# Substitutions in a nanobody against ribosome hibernation promoting factor

Target, a bacterial ribosome hibernation promoting factor: MNIQITSRKFKAKDSLKDYIYAEVGALDRLNDGINDIEVILSFENLKDSTKIAEIILPIPGKVLTAKENSDDFKKSVSAAVTKIEKQLSKIKTKVVDGKRSDRVERAAVSEEPPVVSPEEEEEEE

Starting nanobody (VHH): QVQLVESGGGLVQAEGSLRLSCLVSGDIVSSVTMGWYRQAPGKQREFVARIGPLDNINYADSVRGRFTISKDNSKKTLYLQMGSLQPEDTAVYYCRLNQRKSYWGQGTQVTVSS

A model of the two together, with the target as the first chain:
Amino acid sequence: MNIQITSRKFKAKDSLKDYIYAEVGALDRLNDGINDIEVILSFENLKDSTKIAEIILPIPGKVLTAKENSDDFKKSVSAAVTKIEKQLSKIKTKVVDGKRSDRVERAAVSEEPPVVSPEEEEEEE
Amino acid sequence: QVQLVESGGGLVQAEGSLRLSCLVSGDIVSSVTMGWYRQAPGKQREFVARIGPLDNINYADSVRGRFTISKDNSKKTLYLQMGSLQPEDTAVYYCRLNQRKSYWGQGTQVTVSS
């Protein structure tokens, strides 16, 4: 899977690019037909600069798009990814027995990954 | 380059538990997505769980509530705690790391007997 990032009239920082690769690259969990994704970053330099992220995702038989804006590029990217996820989940209903894997869960465990060993005694149960 | 090595698979009875580990080495950027996939014989590889660069977690519906994904950045290790295992969870489990490109491990076999 290839991710093309285009920034209009500015240079995206490496931290933003890494965020996009990680978030957008995970979309293939929802569809095996994803080969190429284009992410277009732009802004409006009027009052309260608006940071825009557009995702263009060609798949067999159609092209999915989402465009979101906010005060932060990462926020706009994540919102656009969420819209694409919704569109992708609708496509796979015909071969699935009615089960869907389109839900995004917010983990309560944040600050660091919870490397919690449930028990010190392995295989007690 | 990046290498991923899975471990912790094996044979377990239904309703049992296993913990899978994935050791990561190589050139890792600060924002990555890591996850687990599985492939049963004769089936396509399917998504199990992922953890994103903001520790945002997703599970497949078939495993939600039974499986827990976590990571330890200091040990460069991704985990999958699997509970309430059923025969349909039998598969080769693959670790994935996604940054500018995707990296896959060799897989570890999990077999759940009835």

The site was a helical stretch of the target comprising D18, Y19, Y21, A22, E23, G25, A26, D28 and R29, along with strand residue I3 and loop residues M1 and D32. It offered aromatic rings, small residues that leave backbone accessible, and charges of both signs. Residues are numbered sequentially along each chain, without an antibody numbering scheme.

All structures and outcomes were computed, with each change judged from the predicted interface and none measured. Each step altered the running best, initially the starting nanobody, and was compared with it.

## 1. T33L

T33L weakened predicted binding. In CDR1, T33 had rested against the target's A22 and hydrogen-bonded to its backbone. The leucine variant could not be placed with confidence. Leucine is larger and lacks a hydroxyl, and its bulk may have been hard to fit so close to the helix.

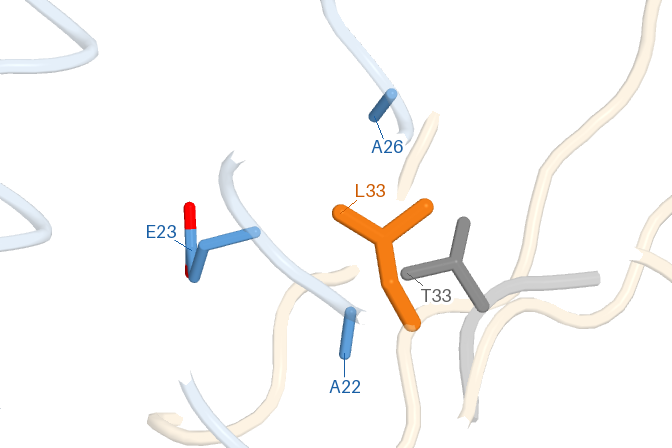
T33L near target A22, E23 and A26, with the old side chain gray, the new one orange and target residues blue. Each close-up shows one of several predicted models, with close polar atoms joined by dashes; only those that persist from model to model count as bonds in the text.

## 2. N58D

With N58D, the modelled interface improved. This CDR2 asparagine had only grazed the target's R29, whereas the similarly sized but negative aspartate formed a salt bridge with it, plausibly outweighing the nearby like charge of target E85. The pose shifted, giving binder R50 a salt bridge with E85 and costing binder R100 its bridge with D18. This variant became the running best.

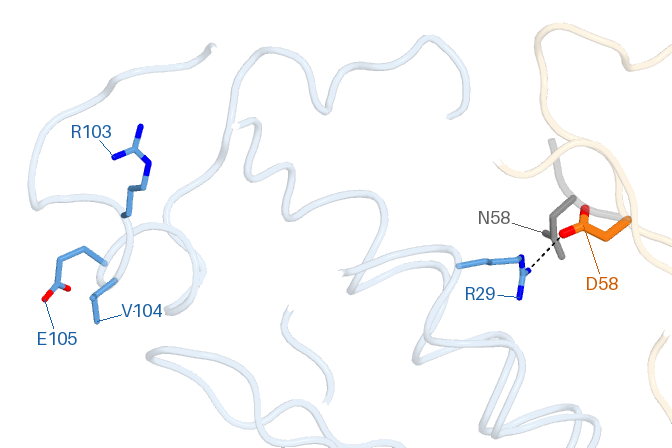
N58D with target R29, R103, V104 and E105.

## 3. S31I

Predicted affinity fell sharply with S31I. The small CDR1 serine had lain against target D18 and Y19, and isoleucine left no reliable pose. A larger, branched side chain may have crowded that spot.

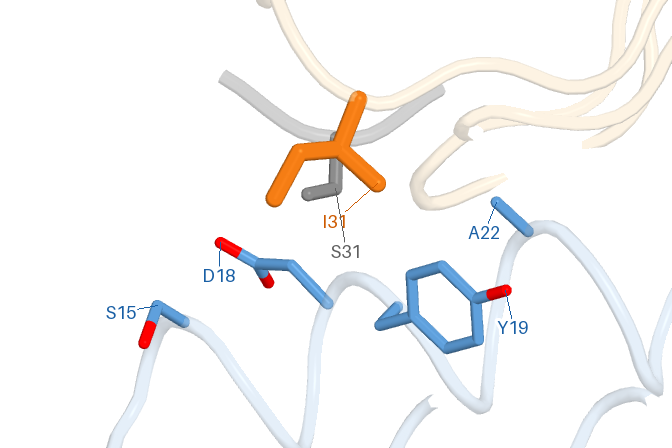
S31I with target S15, D18, Y19 and A22.

## 4. S31V

S31V also produced a large predicted loss, again without a trustworthy pose. Valine is smaller than isoleucine, but it too branches next to the backbone and offers nothing polar to the target's D18.

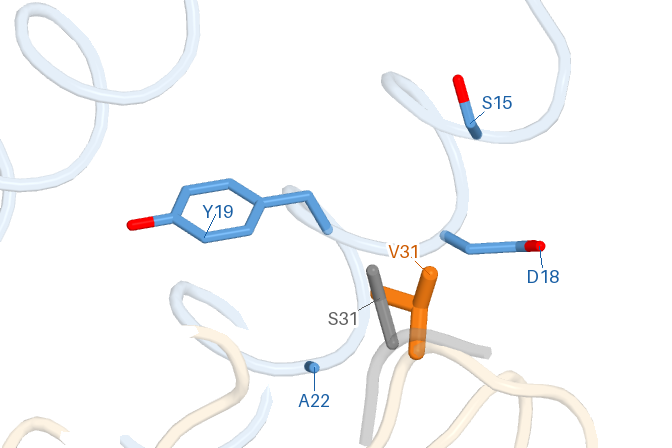
S31V laid onto the earlier design's pose, with target S15, D18, Y19 and A22.

## 5. S31L

The S31L variant was predicted to bind far more weakly, and its placement was uncertain too. Leucine branches farther out, so branching beside the backbone could not explain all three losses. More likely, the position beside target D18 needed serine's small size, its polarity, or both.

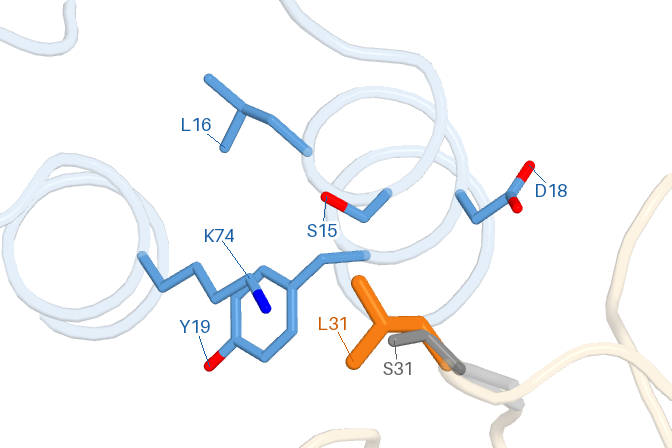
S31L laid onto the earlier design's pose, with target S15, L16, D18, Y19 and K74.

## 6. R100S

R100S brought a predicted loss. Even without its salt bridge, this CDR3 arginine had still leaned on the target's Y21. Serine gave no dependable pose, perhaps because it was too short to cover the aromatic ring.

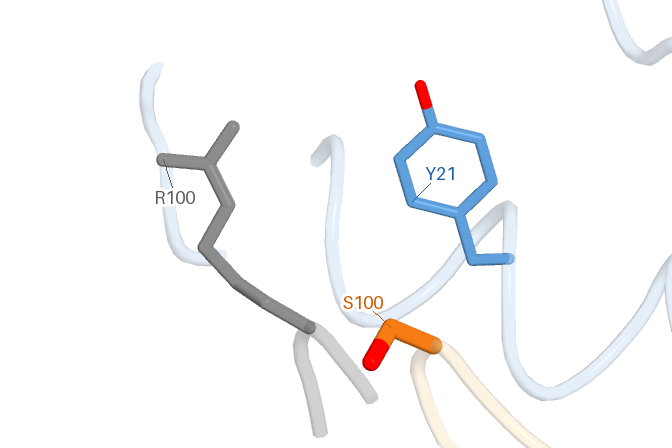
R100S beside target Y21.

## 7. R50K

Predicted binding became much stronger with R50K. Like the arginine before it, this CDR2 lysine packed against the target's R29 despite their shared positive charge. The pose shifted and the salt bridge to target E85 disappeared, so the contacts did not explain the gain. K50 was carried forward.

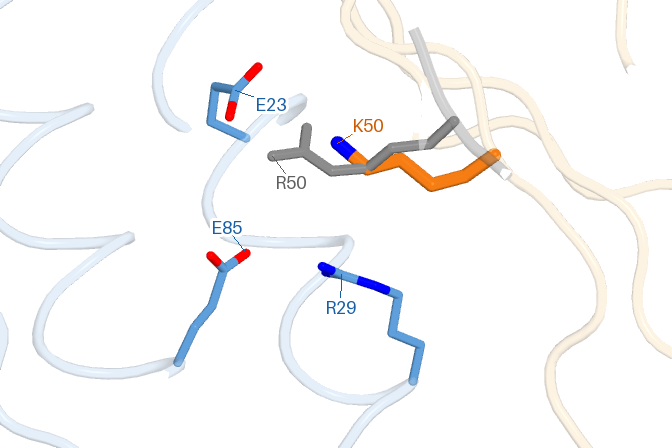
R50K with target E23, R29 and E85.

## 8. V29S + D58N + S102Q

The modelled interface deteriorated greatly with V29S + D58N + S102Q. In CDR1, S29 kept little of valine's contact with target D18. N58 gave up the salt bridge to R29, and Q102 in CDR3 just brushed G25. In the shifted pose, binder K50 left R29 to pair with E85, and binder R96 hydrogen-bonded to the G25 backbone. Step 2 made the lost charge at 58 a plausible culprit, but the substitutions were not separated.

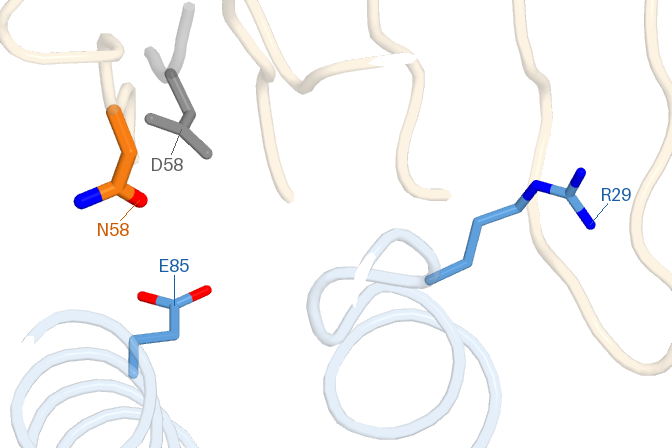
D58N with target R29 and E85.

## 9. T33G + L54V + S102Q

Predicted affinity rose with T33G + L54V + S102Q. G33 lost the hydrogen bond to the target's A22 backbone, and V54 in CDR2 only skimmed Y19 and E23, where leucine had packed on Y19. Q102 reached target M1, packing against it and hydrogen-bonding to its backbone, whereas serine had had no consistent partner. Binder R96 gained a hydrogen bond to the G25 backbone, and N98 settled against G25.

The step could not apportion credit, though it suggested that T33's hydrogen bond was dispensable and that bulk had been the trouble with T33L. All three substitutions entered the running best.

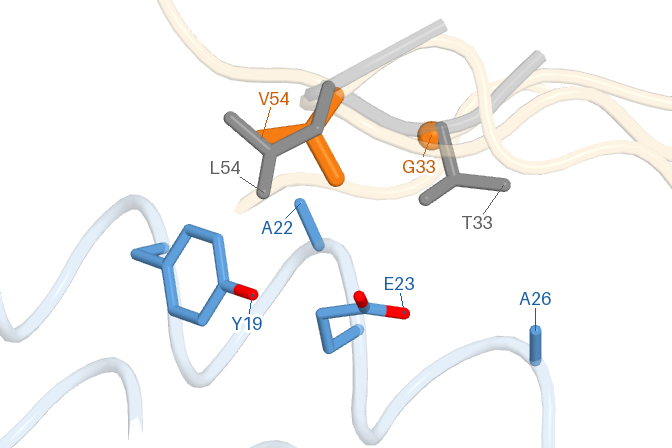
T33G and L54V with target Y19, A22, E23 and A26.

## 10. K50R

K50R left predicted binding essentially unchanged. Arginine stayed against target R29, added a salt bridge with E23 and packed on A26, while binder V54 met Y19 more fully. Extra contacts thus brought no evident benefit, and lysine's advantage in step 7 apparently depended on the surrounding sequence. K50 was retained.

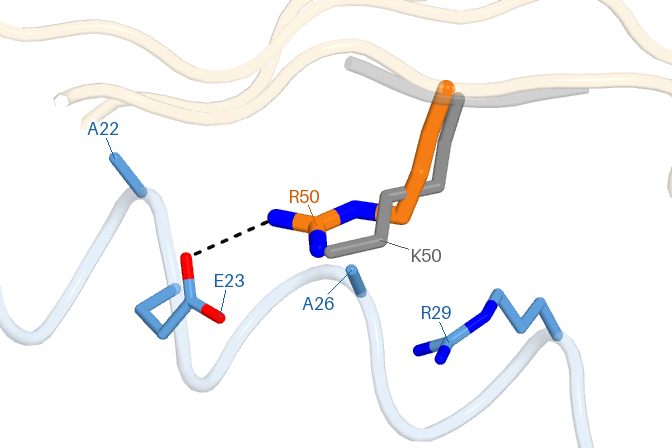
K50R with target A22, E23, A26 and R29.

## 11. Q102S

Reverting with Q102S weakened predicted binding. The hydrogen bond and packing at target M1 vanished, the pose shifted, and binder R96 lost its bond to the G25 backbone. This isolated a contribution from Q102, probably because glutamine combines reach with an amide able to bond to backbone.

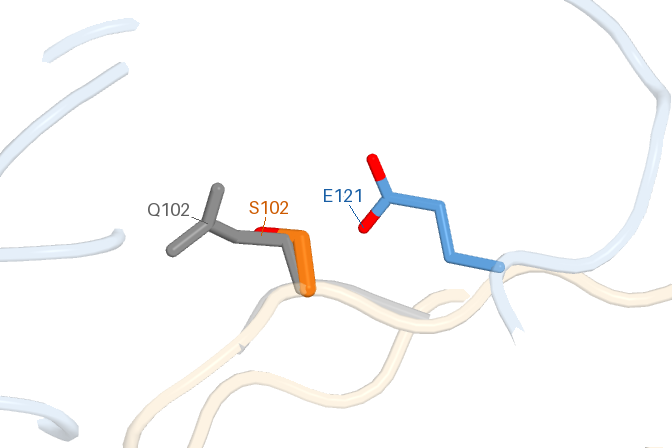
Q102S, with the old binder laid onto the new pose and target E121 drawn.

## 12. P53F

P53F caused a large predicted loss. The CDR2 proline had nestled against target Y19, A22 and E23. Phenylalanine kept Y19 but otherwise met K74 and K75 in a different pose, suggesting that its large ring could not use proline's niche.

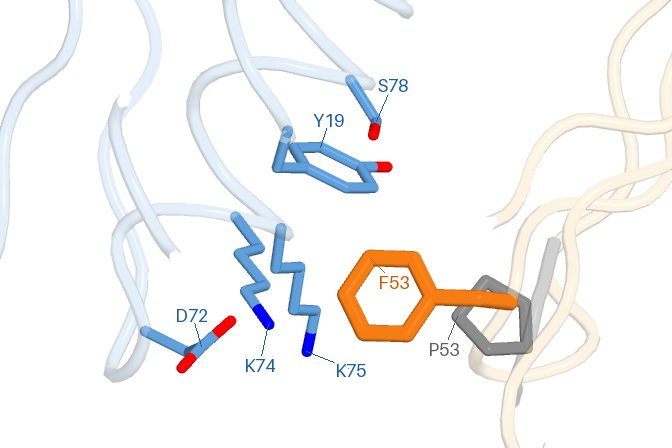
P53F, with the old binder laid onto the new pose, near target Y19, D72, K74, K75 and S78.

## 13. V54G

Predicted affinity dropped with V54G. Valine's light contact with target Y19 and E23 dwindled to a trace at Y19, although binder K50 gained packing on A26. Such small changes explained little; glycine may have made the loop too flexible.

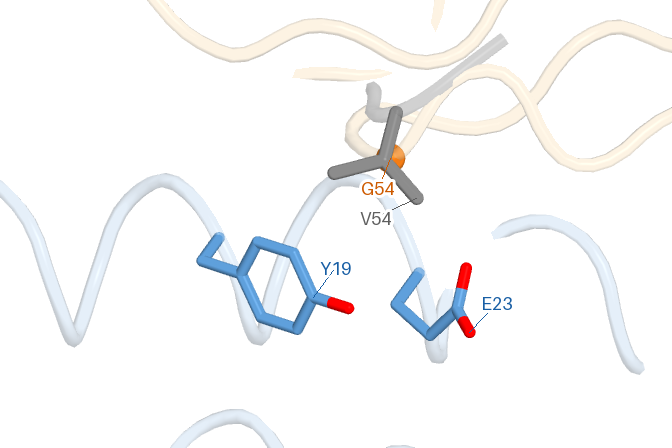
V54G with target Y19 and E23.

## 14. P53I

With P53I, the modelled interface deteriorated severely. The binder took a different pose, with isoleucine against target K74 and K75 and away from Y19, A22 and E23. Hydrophobicity alone evidently could not replace proline's shape.

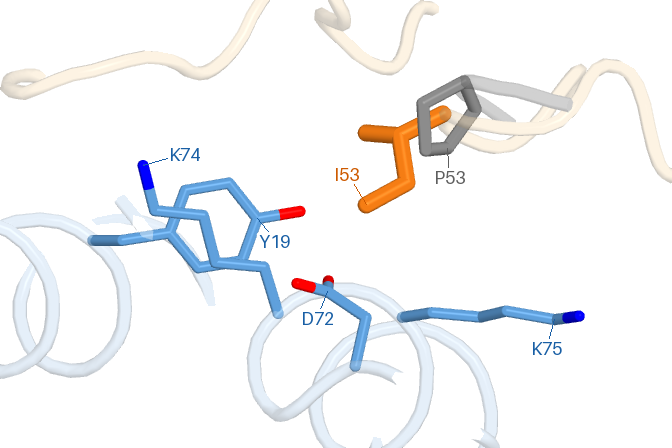
P53I, with the old binder laid onto the new pose, near target Y19, D72, K74 and K75.

## 15. V29F + V32G + D55G

The V29F + V32G + D55G variant was predicted to bind more weakly. F29 lost valine's packing on target D18, position 32 in CDR1 still only grazed A22, and position 55 in CDR2 still had no regular partner. As the pose shifted, framework Y37 lost its packing on target R29, while binder K50 reached A26 and Q99 hydrogen-bonded to D18. Lost packing or looser loops could have been responsible, but no substitution could be singled out.

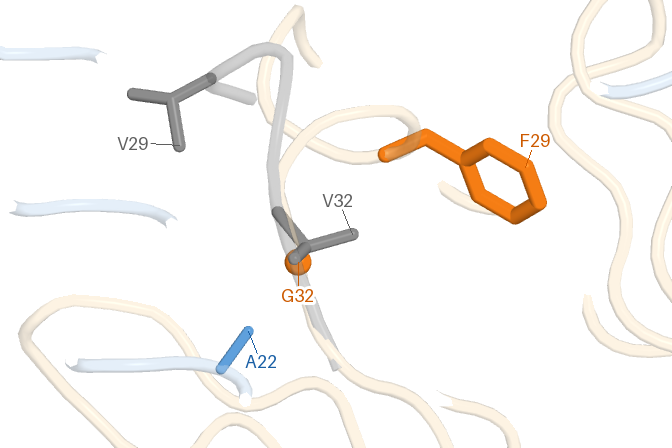
V29F and V32G, with the old binder laid onto the new pose, near target A22.

## 16. N56F

N56F made no clear difference to predicted affinity. The CDR2 asparagine had hydrogen-bonded to target E23, whereas phenylalanine lay against K75, S78, A79 and T82 in a different pose. The tie therefore did not show that the original pose could spare the bond. N56 stayed.

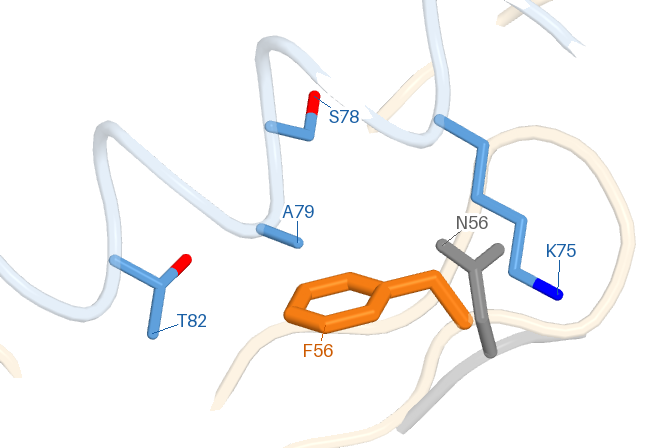
N56F, with the old binder laid onto the new pose, near target K75, S78, A79 and T82.

## 17. V29R + P53K + Q99E

Predicted binding was far weaker with V29R + P53K + Q99E, and no convincing pose emerged. Long, charged side chains replaced the valine on target D18 and the proline on Y19, A22 and E23, while CDR3 position 99, previously just brushing Y21, became acidic. Losing proline could have sufficed, but its share was not isolated.

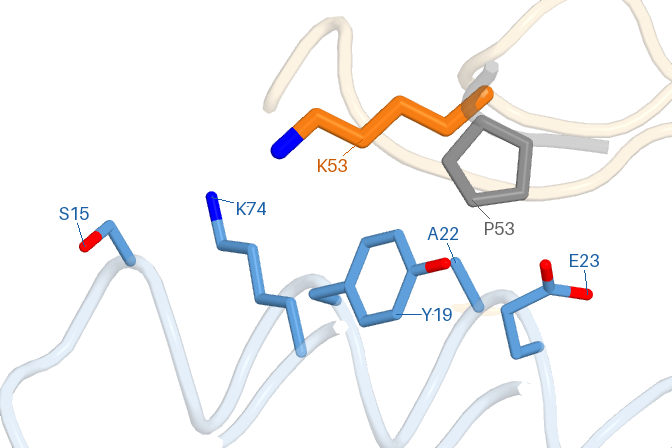
P53K laid onto the earlier design's pose, with target S15, Y19, A22, E23 and K74.

## 18. K50Y + V54H + R100M

K50Y + V54H + R100M gave a steep predicted loss. Y50 packed on target R29 without lysine's like charge, M100 preserved packing on Y21, and binder D58 gained packing on R29. H54 hydrogen-bonded to E23, while binder N56 lost its own bond there. These reasonable-looking contacts did not account for so large a decline.

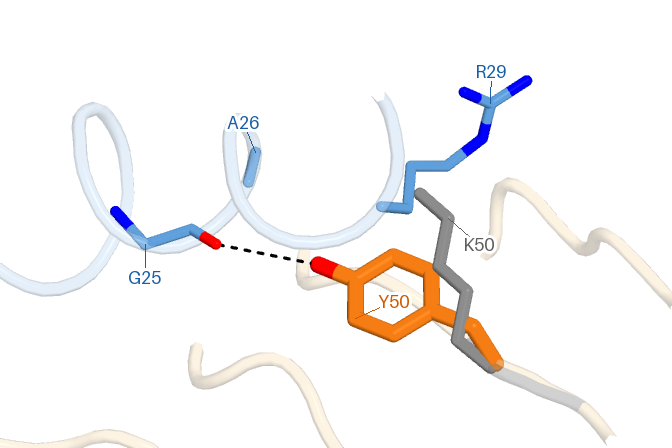
K50Y, with the old binder laid onto the new pose, near target G25, A26 and R29.

## 19. P53G

Predicted affinity fell steeply with P53G. The pose changed, and glycine kept no lasting contact with the target. Since both larger and smaller replacements had fared badly, proline probably supplied a close fit against Y19, A22 and E23, a constrained loop backbone, or both.

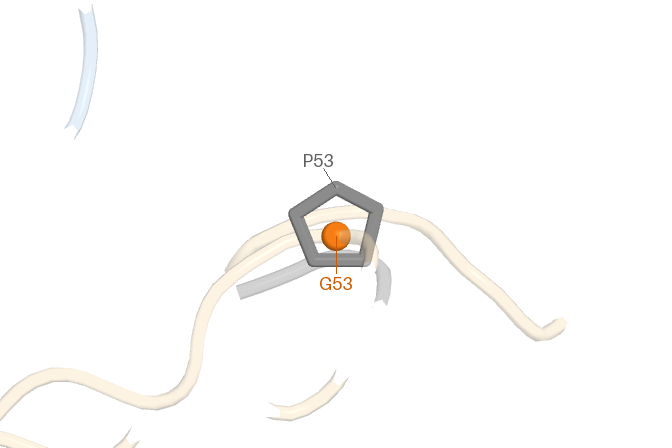
P53G, with the old binder laid onto the new pose and no target residue close enough to draw.

## What this target wants from a binder

The best design came from step 9 and carried T33G + R50K + L54V + N58D + S102Q. It had a confidently modelled interface and was predicted to bind far more tightly than the starting nanobody.

Its sequence: QVQLVESGGGLVQAEGSLRLSCLVSGDIVSSVGMGWYRQAPGKQREFVAKIGPVDNIDYADSVRGRFTISKDNSKKTLYLQMGSLQPEDTAVYYCRLNQRKQYWGQGTQVTVSS

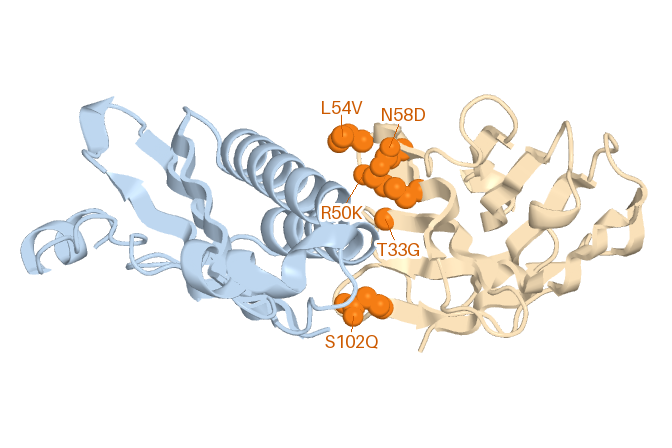
The final complex, with the target pale blue, the binder pale orange and side chains that differ from the start as orange spheres.

The predictions favored proline at binder position 53 against target Y19, A22 and E23, and a small, polar serine at 31 beside D18. They also favored an acidic residue at 58 to pair with target R29, glutamine at 102 to reach M1, and a long side chain such as arginine at 100 over Y21. At 50, lysine was much better than arginine in one background and comparable in another. Glycine at 33 and valine at 54 were accommodated, although neither was shown to help by itself.

The rest of the modelled interface rested on binder V29 against target D18, framework Y37 and F47 against R29, N56 bonded to E23, N98 against G25, and R96 paired with D28 and bonded to the G25 backbone. Their individual importance remained unsettled.

The predictions argued against replacing P53, putting larger hydrophobic residues at 31 or leucine at 33, shortening 100 or 102 to serine, and stripping 54 down to glycine. Overall, they favored compact residues close to the target helix, with longer or charged side chains reaching partners around it.